# Fitting an antibody to a Rhodococcus DUF3263 protein

This site on a DUF3263 domain-containing protein from Rhodococcus mixes acidic, basic and hydrophobic side chains on a largely helical surface. An antibody Fv must cover the greasy patches while finding partners for the charges it shields from water.

Target: MDSYEEALLDFALRWSGYGGGEDFIFTEFGIPPTTFYQRVLDLVEKRFATLLDTPTREHLRRHCVAKLDCPPMMA

Starting Fv: VH: EVQLVESGGGLVQPGRSLKLSCLASGSSLSIYWMKWIRQAPGKGLEWVASISRAGSYIYYADTVKGRFTISRDNARNTLYLQMTSLRSEDTALYYCAAETPWSPYNLLSFWGPGTVVTVSS VL: EIVLTQSPTTMAASPGEKVTLNCLASSSVKYMTWYQQKSGASPKLWIYGTSNLASGVPNRFSGSGSGTSYSLAISSMEAEDVATYYCLHDSSRSPYTFGAGTKLELK

Computed backbone of the complex, before any changes:
Amino acid sequence: MDSYEEALLDFALRWSGYGGGEDFIFTEFGIPPTTFYQRVLDLVEKRFATLLDTPTREHLRRHCVAKLDCPPMMA
Amino acid sequence: EVQLVESGGGLVQPGRSLKLSCLASGSSLSIYWMKWIRQAPGKGLEWVASISRAGSYIYYADTVKGRFTISRDNARNTLYLQMTSLRSEDTALYYCAAETPWSPYNLLSFWGPGTVVTVSS
Amino acid sequence: EIVLTQSPTTMAASPGEKVTLNCLASSSVKYMTWYQQKSGASPKLWIYGTSNLASGVPNRFSGSGSGTSYSLAISSMEAEDVATYYCLHDSSRSPYTFGAGTKLELK
């Protein structure tokens, strides 16, 4: 896992229970929220599925899927 | 809930080296940012070093830069602090602490009981 | 780097008294975190985000402040509140800055 991928996962873990982190995604990463959630989803499902414990991975997966199904508005 | 136990403290002479360990149980270490915090006898808390969940981000207090190395082995559920060129002012109780993984705040919610390092001639 | 100045250094209070502990930051910060440490024990997270009580913290505790001036208050002192309280600014990944602590004693 490189430092960019770790930063994506770290941000997602910190904000997944708080809902409001979307306003800070562009400031932190320079990407739209939909791109951010797609990248985190890819990380938890495909590249690093075993890095996190199963409950944490499922929580992030559900969080990202929900955000992609109802795309965040730009702030 | 993660439980943390430090070990490896002891009495050493100035200029020598010592490696501290912190063993996690009850939870996987891999989901936590980890820190070393020290407390000199009768003094306040002093942050020493931080390491991110996978180890990609590492930060040190200026007082220990170049002398101390924080590392982690997530497969063994263990955090380390390699200390070299020890000085009398490094004498302290050394805590390992874990941040709450689910918070936008950097909350040190889980602490070990600490391991004592004494640097004395 | 932000310096946190806690006052008073030591305070004594009788049971039932109101207690206020202060933390002054050298420059404006967005929030403050507080840790409680009893003699011989590891620190415990006590208050975070300026005013949120950590799990298990009695409702007689409160936190307030903004900018450079932050406070931890106890509405009615109890014997179990005897401890040293540290403020911490944690908006930066490095450095972490603790205040020097306020030792609260029972009168």
């Amino acid at each position: 896992m490189d430092s960019y991928e770790e930063a994506l996962l770290d941000f997602a873990l910190r904000w997944s229970g708080y809902g409001g982190g979307e306003d800070f995604i562009f400031t932190e990463f320079g990407i739209p929220p939909t791109t951010f959630y797609q990248r985190v989803l890819d990380l938890v499902e495909k590249r690093f599925a075993t890095l996190l414990d199963t409950p944490t991975r499922e929580h992030l997966r559900r969080h990202c899927v929900a955000k992609l199904d109802c795309p965040p508005m730009m702030a | 809930e993660v439980q943390l136990v430090e070990s490896g403290g002891g009495l050493v002479q100035p200029g020598r080296s010592l490696k501290l360990s912190c063993l996690a149980s009850g939870s996987s270490l891999s989901i936590y940012w980890m820190k070393w915090i020290r407390q000199a006898p009768g003094k306040g808390l002093e942050w020493v070093a931080s390491i991110s969940r996978a180890g990609s981000y590492i930060y040190y207090a200026d007082t220990v830069k170049g002398r101390f190395t924080i590392s982690r082995d997530n497969a063994r559920n263990t955090l380390y602090l390699q200390m070299t060129s020890l000085r009398s002012e490094d004498t302290a109780l050394y805590y390992c602490a874990a941040e709450t993984p689910w918070s936008p705040y950097n909350l040190l919610s889980f602490w070990g009981p600490g391991t004592v390092v004494t640097v004395s001639s | 780097e932000i310096v946190l100045t806690q006052s008073p250094t030591t305070m004594a209070a009788s049971p039932g008294e109101k207690v206020t502990l202060n933390c002054l930051a050298s420059s404006s910060v967005k929030y403050m975190t507080w840790y409680q440490q009893k003699s011989g024990a590891s620190p415990k997270l006590w208050i975070y985000g300026t005013s949120n009580l950590a799990s298990g913290v009695p409702n007689r505790f409160s936190g307030s402040g903004s900018g450079t001036s932050y406070s931890l208050a106890i509405s009615s002192m109890e014997a179990e509140d005897v401890a040293t309280y540290y403020c911490l600014h944690d908006s930066s990944r490095s450095p972490y800055t603790f205040g020097a602590g306020t030792k609260l004693e029972l009168k």

All structures and binding outcomes here are computed predictions, not measurements. H: and L: mark the antibody's heavy and light chains, each numbered sequentially; unprefixed residues belong to the target. Each mutant is built on the baseline, the best design so far.

## CDR-H3 and the aromatic contacts

Problem: H:Thr100 has no steady contact, and H:Trp102 rests on Leu13. Does serine in place of H:Thr100, with leucine in place of H:Trp102, impair binding?

Solution: No, predicted binding improves, and this becomes the baseline. H:Ser100 also lacks a steady contact, while H:Leu102 reaches both Leu13 and His59. Leucine may fit better, though neither substitution is tested alone.

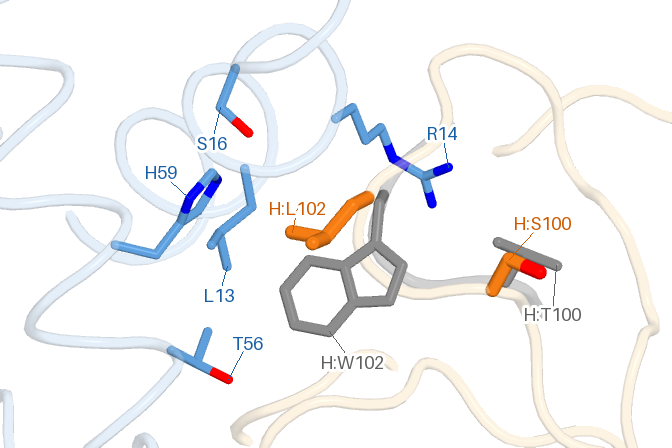
H:Leu102 and H:Ser100 near Leu13 and His59, with old side chains gray, new ones orange and target residues blue. In every panel, a dashed line is a polar contact in that particular model; the text goes by what most predictions agree on, which may be fewer bonds.

Problem: H:Trp33 hydrogen-bonds to Asp10; H:Tyr57 bonds to the Ser3 backbone and lies against Ser3 and Glu6. Is a mutant with tyrosine in place of H:Trp33 and phenylalanine in place of H:Tyr57 predicted to bind better?

Solution: No, predicted far worse. Both rings touch the same partners, and H:Tyr105 gains contact with Tyr18, but both hydrogen bonds vanish, which probably explains the loss.

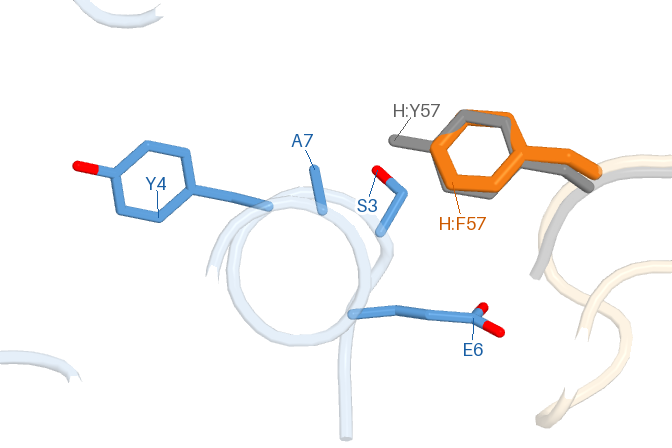
Phenylalanine in place of H:Tyr57, near Ser3 and Glu6.

## CDR-H2 and CDR-H3 along the charged helix

Problem: H:Arg53 forms a salt bridge with Asp10, H:Ser56 hydrogen-bonds to Glu6, H:Leu102 touches Leu13 and His59, and H:Pro104 meets Trp15 and Tyr18. Should I worry about valine in place of both H:Arg53 and H:Pro104, tyrosine in place of H:Ser56 and isoleucine in place of H:Leu102?

Solution: Yes, binding is predicted to worsen greatly. No reliable complex emerges, perhaps because two target acids lose side-chain partners.

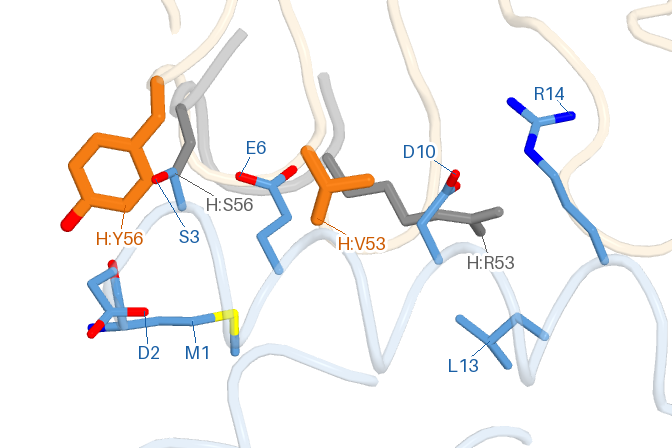
H:Tyr56 and H:Val53 overlaid on the baseline pose, near Glu6 and Asp10.

Problem: H:Ala54 touches Glu6 and bonds to it through the backbone, as the H:Tyr105 backbone does to Arg14. Does tyrosine in place of H:Ala54, with glutamate in place of H:Tyr105, impair binding?

Solution: Yes, predicted binding is impaired. Both backbone bonds survive, and H:Tyr54 adds contact with Met1 and a bond to the Leu51 backbone, so the contacts do not explain the decline.

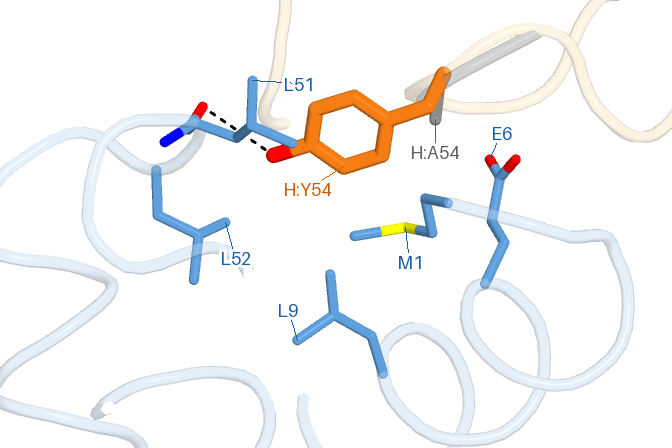
Tyrosine in place of H:Ala54, near Met1, Glu6 and Leu51.

Problem: The H:Ser103 backbone bonds to Arg14, and H:Pro104 sits against Trp15 and Tyr18. Is a mutant with isoleucine in place of both H:Ser103 and H:Pro104 predicted to bind better?

Solution: No, predicted far worse, with no dependable binding position. Two branched side chains and the loss of proline's rigidity may distort the loop.

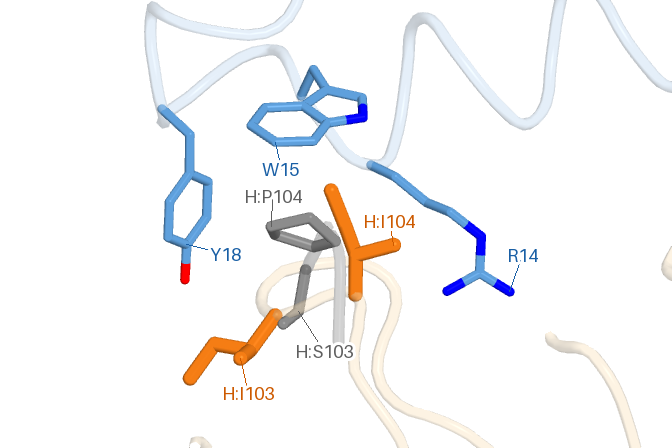
H:Ile103 and H:Ile104 overlaid on the baseline pose, near Arg14, Trp15 and Tyr18.

Problem: H:Ile31 touches Leu52 and Thr56, H:Tyr57 bonds to Ser3, H:Pro101 grazes Leu13 and Arg14, and H:Ser103 bonds to Arg14. Should I worry about aspartate in place of both H:Ile31 and H:Ser103, serine in place of H:Tyr57 and glycine in place of H:Pro101?

Solution: Yes, predicted binding falls sharply. The new contacts are uncertain, but lost hydrophobic surface and a looser loop are plausible causes.

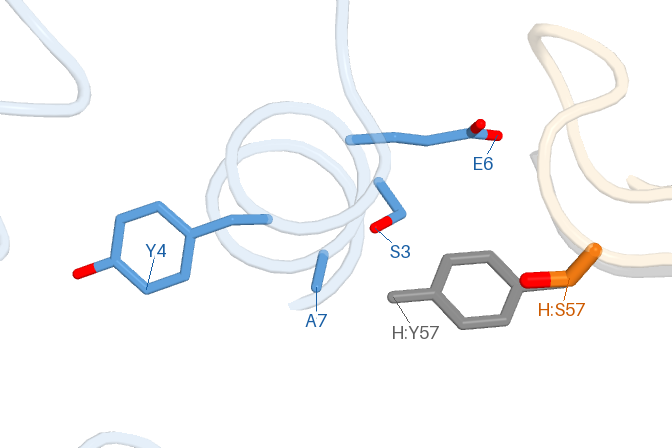
Serine in place of H:Tyr57, overlaid on the baseline pose near Ser3 and Glu6.

Problem: H:Ala54 and H:Ser56 both bond to Glu6 through their backbones, and the serine adds its hydroxyl. Does serine in place of H:Ala54, with glycine in place of H:Ser56, impair binding?

Solution: Yes, modelled binding is severely impaired, and the antibody cannot be placed reliably. Removing that hydroxyl and adding flexibility may undo the cradle around Glu6.

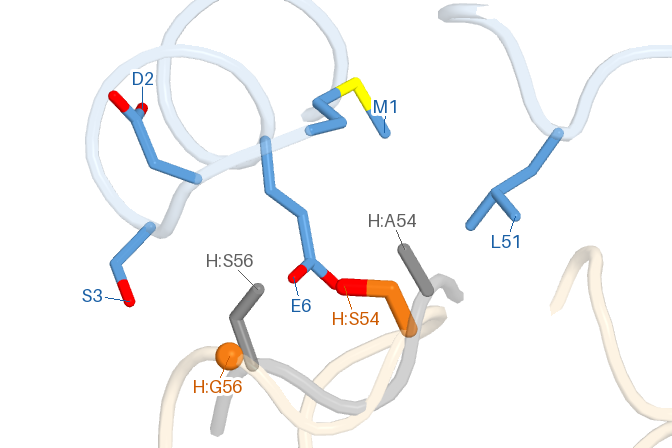
The H:Ser54 and H:Gly56 substitutions near Ser3 and Glu6.

## The light-chain edge

Problem: In the baseline, L:Arg93 forms a salt bridge with Glu28, and L:Tyr96 has no steady contact. Is a mutant with tyrosine in place of L:Arg93 and serine in place of L:Tyr96 predicted to bind better?

Solution: Yes, predicted better, and both substitutions join the baseline. L:Tyr93 hydrogen-bonds to Asp10, L:Ser96 makes no lasting contact, and Arg14 trades a bond with H:Asn106 for one with L:Ser92. The rearranged polar network may help, though the credit cannot be divided.

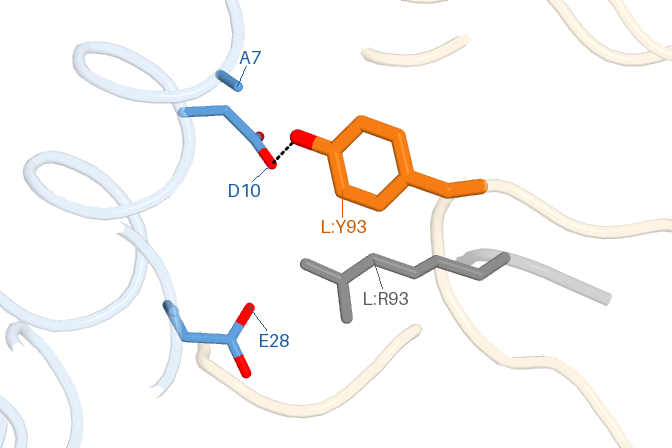
Tyrosine in place of L:Arg93, with Ala7, Asp10 and Glu28.

## CDR-H1 and the loop beyond Leu51

Problem: H:Ser28 touches Asp53, H:Ser30 bonds to the Leu51 backbone, H:Ser52 bonds to Glu6, and H:Pro101 skims Leu13 and Arg14. Should I worry about asparagine in place of H:Ser28, isoleucine in place of both H:Ser30 and H:Pro101, and glutamate in place of H:Ser52?

Solution: Yes, binding is expected to be much weaker, and no convincing complex forms. Repulsion between H:Glu52 and Glu6 is one possible cause.

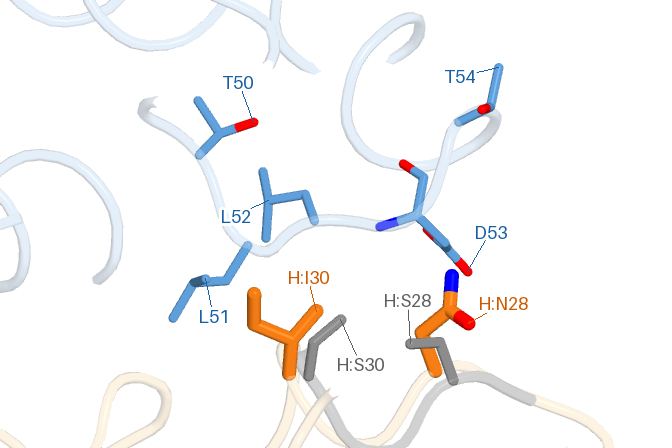
H:Asn28 and H:Ile30 overlaid on the baseline pose, near Leu51 and Asp53.

Problem: H:Ser30 bonds to Leu51, H:Ile31 touches Leu52 and Thr56, H:Tyr57 bonds to Ser3, and H:Glu99 pairs with Arg14. Do phenylalanine in place of H:Ser30, methionine in place of H:Ile31, tryptophan in place of H:Tyr57 and aspartate in place of H:Glu99 impair binding?

Solution: No, predicted binding improves, and all four enter the baseline. H:Phe30 nestles among Met1, Leu9, Leu51 and Leu52; H:Met31 adds Asp53; H:Trp57 covers Ser3, Glu6 and Ala7; and H:Asp99 keeps the salt bridge. H:Ser27 and H:Ser28 gain bonds to Asp53, the latter also to Leu51. These gains probably outweigh the two hydrogen bonds given up.

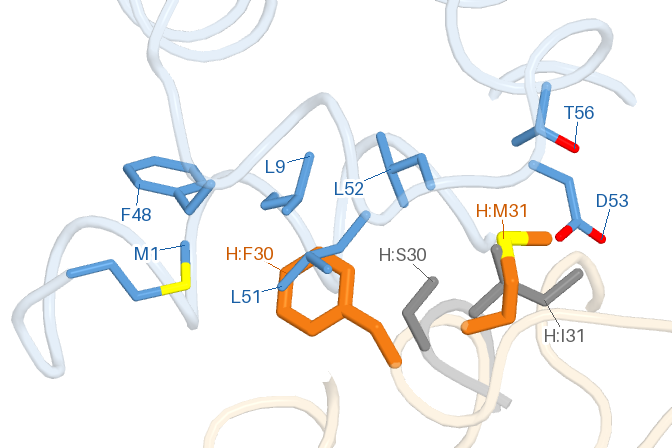
The H:Phe30 and H:Met31 substitutions near Met1, Leu9, Leu51 and Leu52.

## Around Glu6, Asp10 and Leu13

Problem: H:Arg53 pairs with Asp10 and touches Leu13, close to the like-charged Arg14; H:Pro104 meets Trp15 and Tyr18. Is a mutant with isoleucine in place of H:Arg53 and phenylalanine in place of H:Pro104 predicted to bind better?

Solution: No, predicted far worse, with its placement unresolved. Losing the salt bridge, the compact proline or both could be responsible.

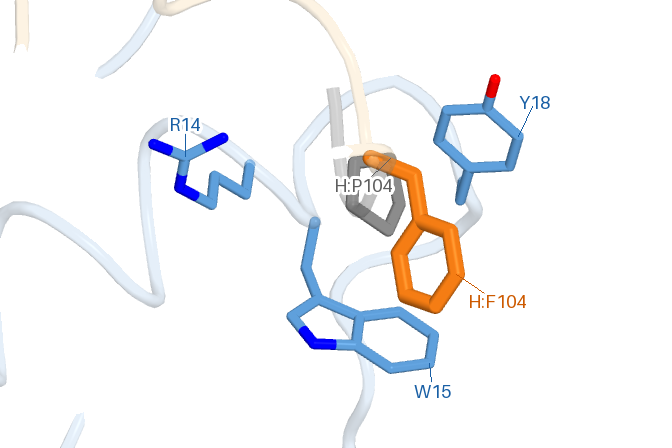
Phenylalanine in place of H:Pro104, near Trp15 and Tyr18.

Problem: H:Ser52 hydrogen-bonds to Glu6, and H:Arg53 pairs with Asp10. Should I worry about alanine in place of H:Ser52 and phenylalanine in place of H:Arg53?

Solution: Yes, predicted binding drops steeply. H:Ala52 touches Glu6, and H:Phe53 meets Met1, Glu6, Leu9 and Asp10, while H:Ser27 and H:Ser28 lose their bonds. Nonpolar contact seems a poor replacement for polar partners beside these acids.

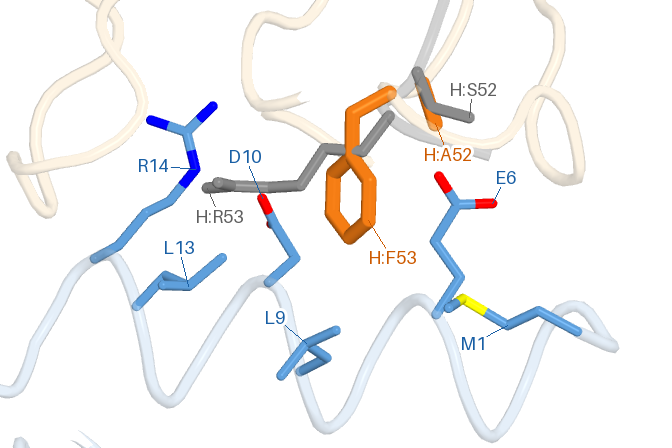
The H:Ala52 and H:Phe53 substitutions near Glu6, Leu9 and Asp10.

Problem: H:Ser56 bonds to Glu6, H:Leu102 rests on Leu13, and H:Pro101 and L:Ser92 brush Arg14. Do glutamine in place of H:Ser56, glycine in place of H:Pro101, valine in place of H:Leu102 and methionine in place of L:Ser92 impair binding?

Solution: Yes, computed binding is impaired. H:Gln56 bonds to the Met1 backbone and L:Met92 lies against Arg14, but Glu6 loses a side-chain bond, H:Val102 scarcely reaches Leu13, and H:Ser100 loses a backbone bond to Arg14. The losses apparently dominate.

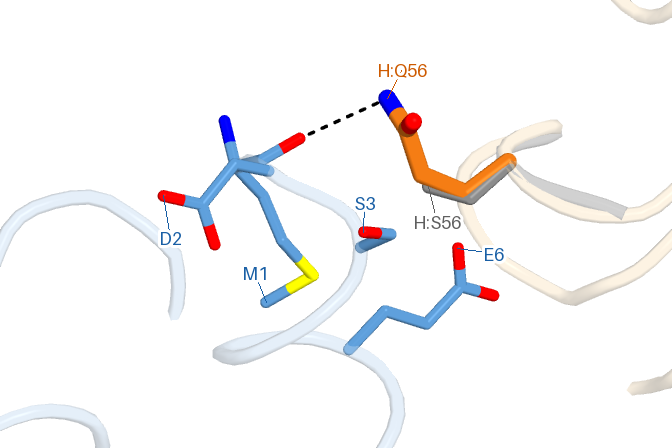
Glutamine in place of H:Ser56, near Met1, Asp2, Ser3 and Glu6.

Problem: H:Ser52 bonds to Glu6, H:Ser100 to Arg14 and L:Tyr93 to Asp10, while H:Leu102 touches Leu13. Is a mutant with asparagine in place of H:Ser52, threonine in place of both H:Ser100 and H:Leu102, and histidine in place of L:Tyr93 predicted to bind better?

Solution: No, predicted far worse, without a trustworthy structure. The replacements can form hydrogen bonds, but their shapes may not suit these partners.

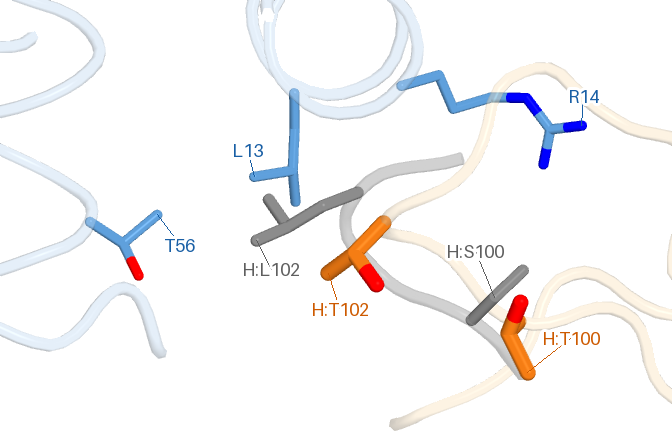
The H:Thr100 and H:Thr102 substitutions near Leu13 and Arg14.

Problem: H:Arg53 pairs with Asp10, H:Gly55 grazes Glu6, H:Ser56 bonds to Glu6, and H:Trp57 covers Ser3, Glu6 and Ala7. Should I worry about asparagine in place of H:Arg53, alanine in place of H:Gly55, lysine in place of H:Ser56 and isoleucine in place of H:Trp57?

Solution: Yes, binding is predicted to worsen greatly, leaving no clear docking position. Losing a salt bridge, a hydroxyl and an aromatic ring together probably disrupts CDR-H2's fit.

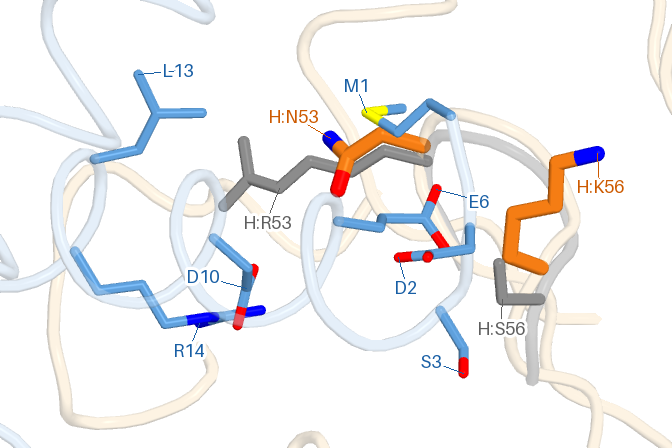
The H:Asn53 and H:Lys56 substitutions near Glu6 and Asp10.

## The whole interface

The best design carries H:Phe30, H:Met31, H:Trp57, H:Asp99, H:Ser100, H:Leu102, L:Tyr93 and L:Ser96. It is predicted to bind far better than the start, through a confidently modelled interface.

Final Fv: VH: EVQLVESGGGLVQPGRSLKLSCLASGSSLFMYWMKWIRQAPGKGLEWVASISRAGSWIYYADTVKGRFTISRDNARNTLYLQMTSLRSEDTALYYCAADSPLSPYNLLSFWGPGTVVTVSS VL: EIVLTQSPTTMAASPGEKVTLNCLASSSVKYMTWYQQKSGASPKLWIYGTSNLASGVPNRFSGSGSGTSYSLAISSMEAEDVATYYCLHDSSYSPSTFGAGTKLELK

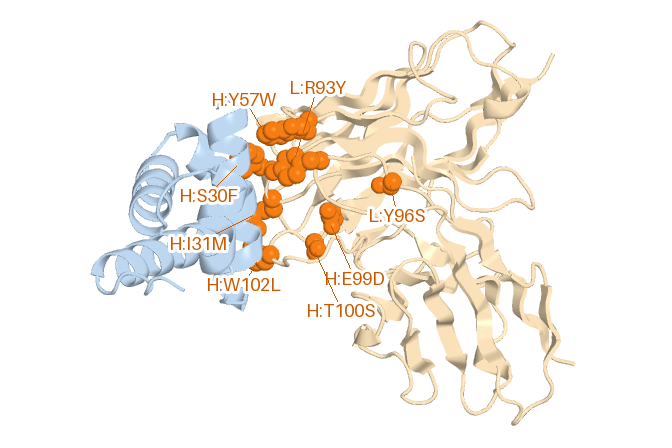
The final complex, with the target pale blue, the antibody pale orange and substituted side chains as orange spheres.

The predictions favor polar partners for the target's charges: small hydroxyls at H:Ser52 and H:Ser56 for Glu6, the positive H:Arg53 and the donors H:Trp33 and L:Tyr93 for Asp10, and the acidic H:Asp99 with the CDR-H3 backbone for Arg14. Around these they favor hydrophobic cover: H:Phe30 and H:Met31 by Leu52, H:Trp57 over Ser3 and Ala7, H:Leu102 on Leu13, and H:Pro104 against Trp15 and Tyr18.

They disfavor stripping the acids of their partners, replacing H:Pro104 with bulkier residues, and adding contacts at the expense of the network around Glu6. Because every mutant combines substitutions, these preferences for individual positions remain inferences.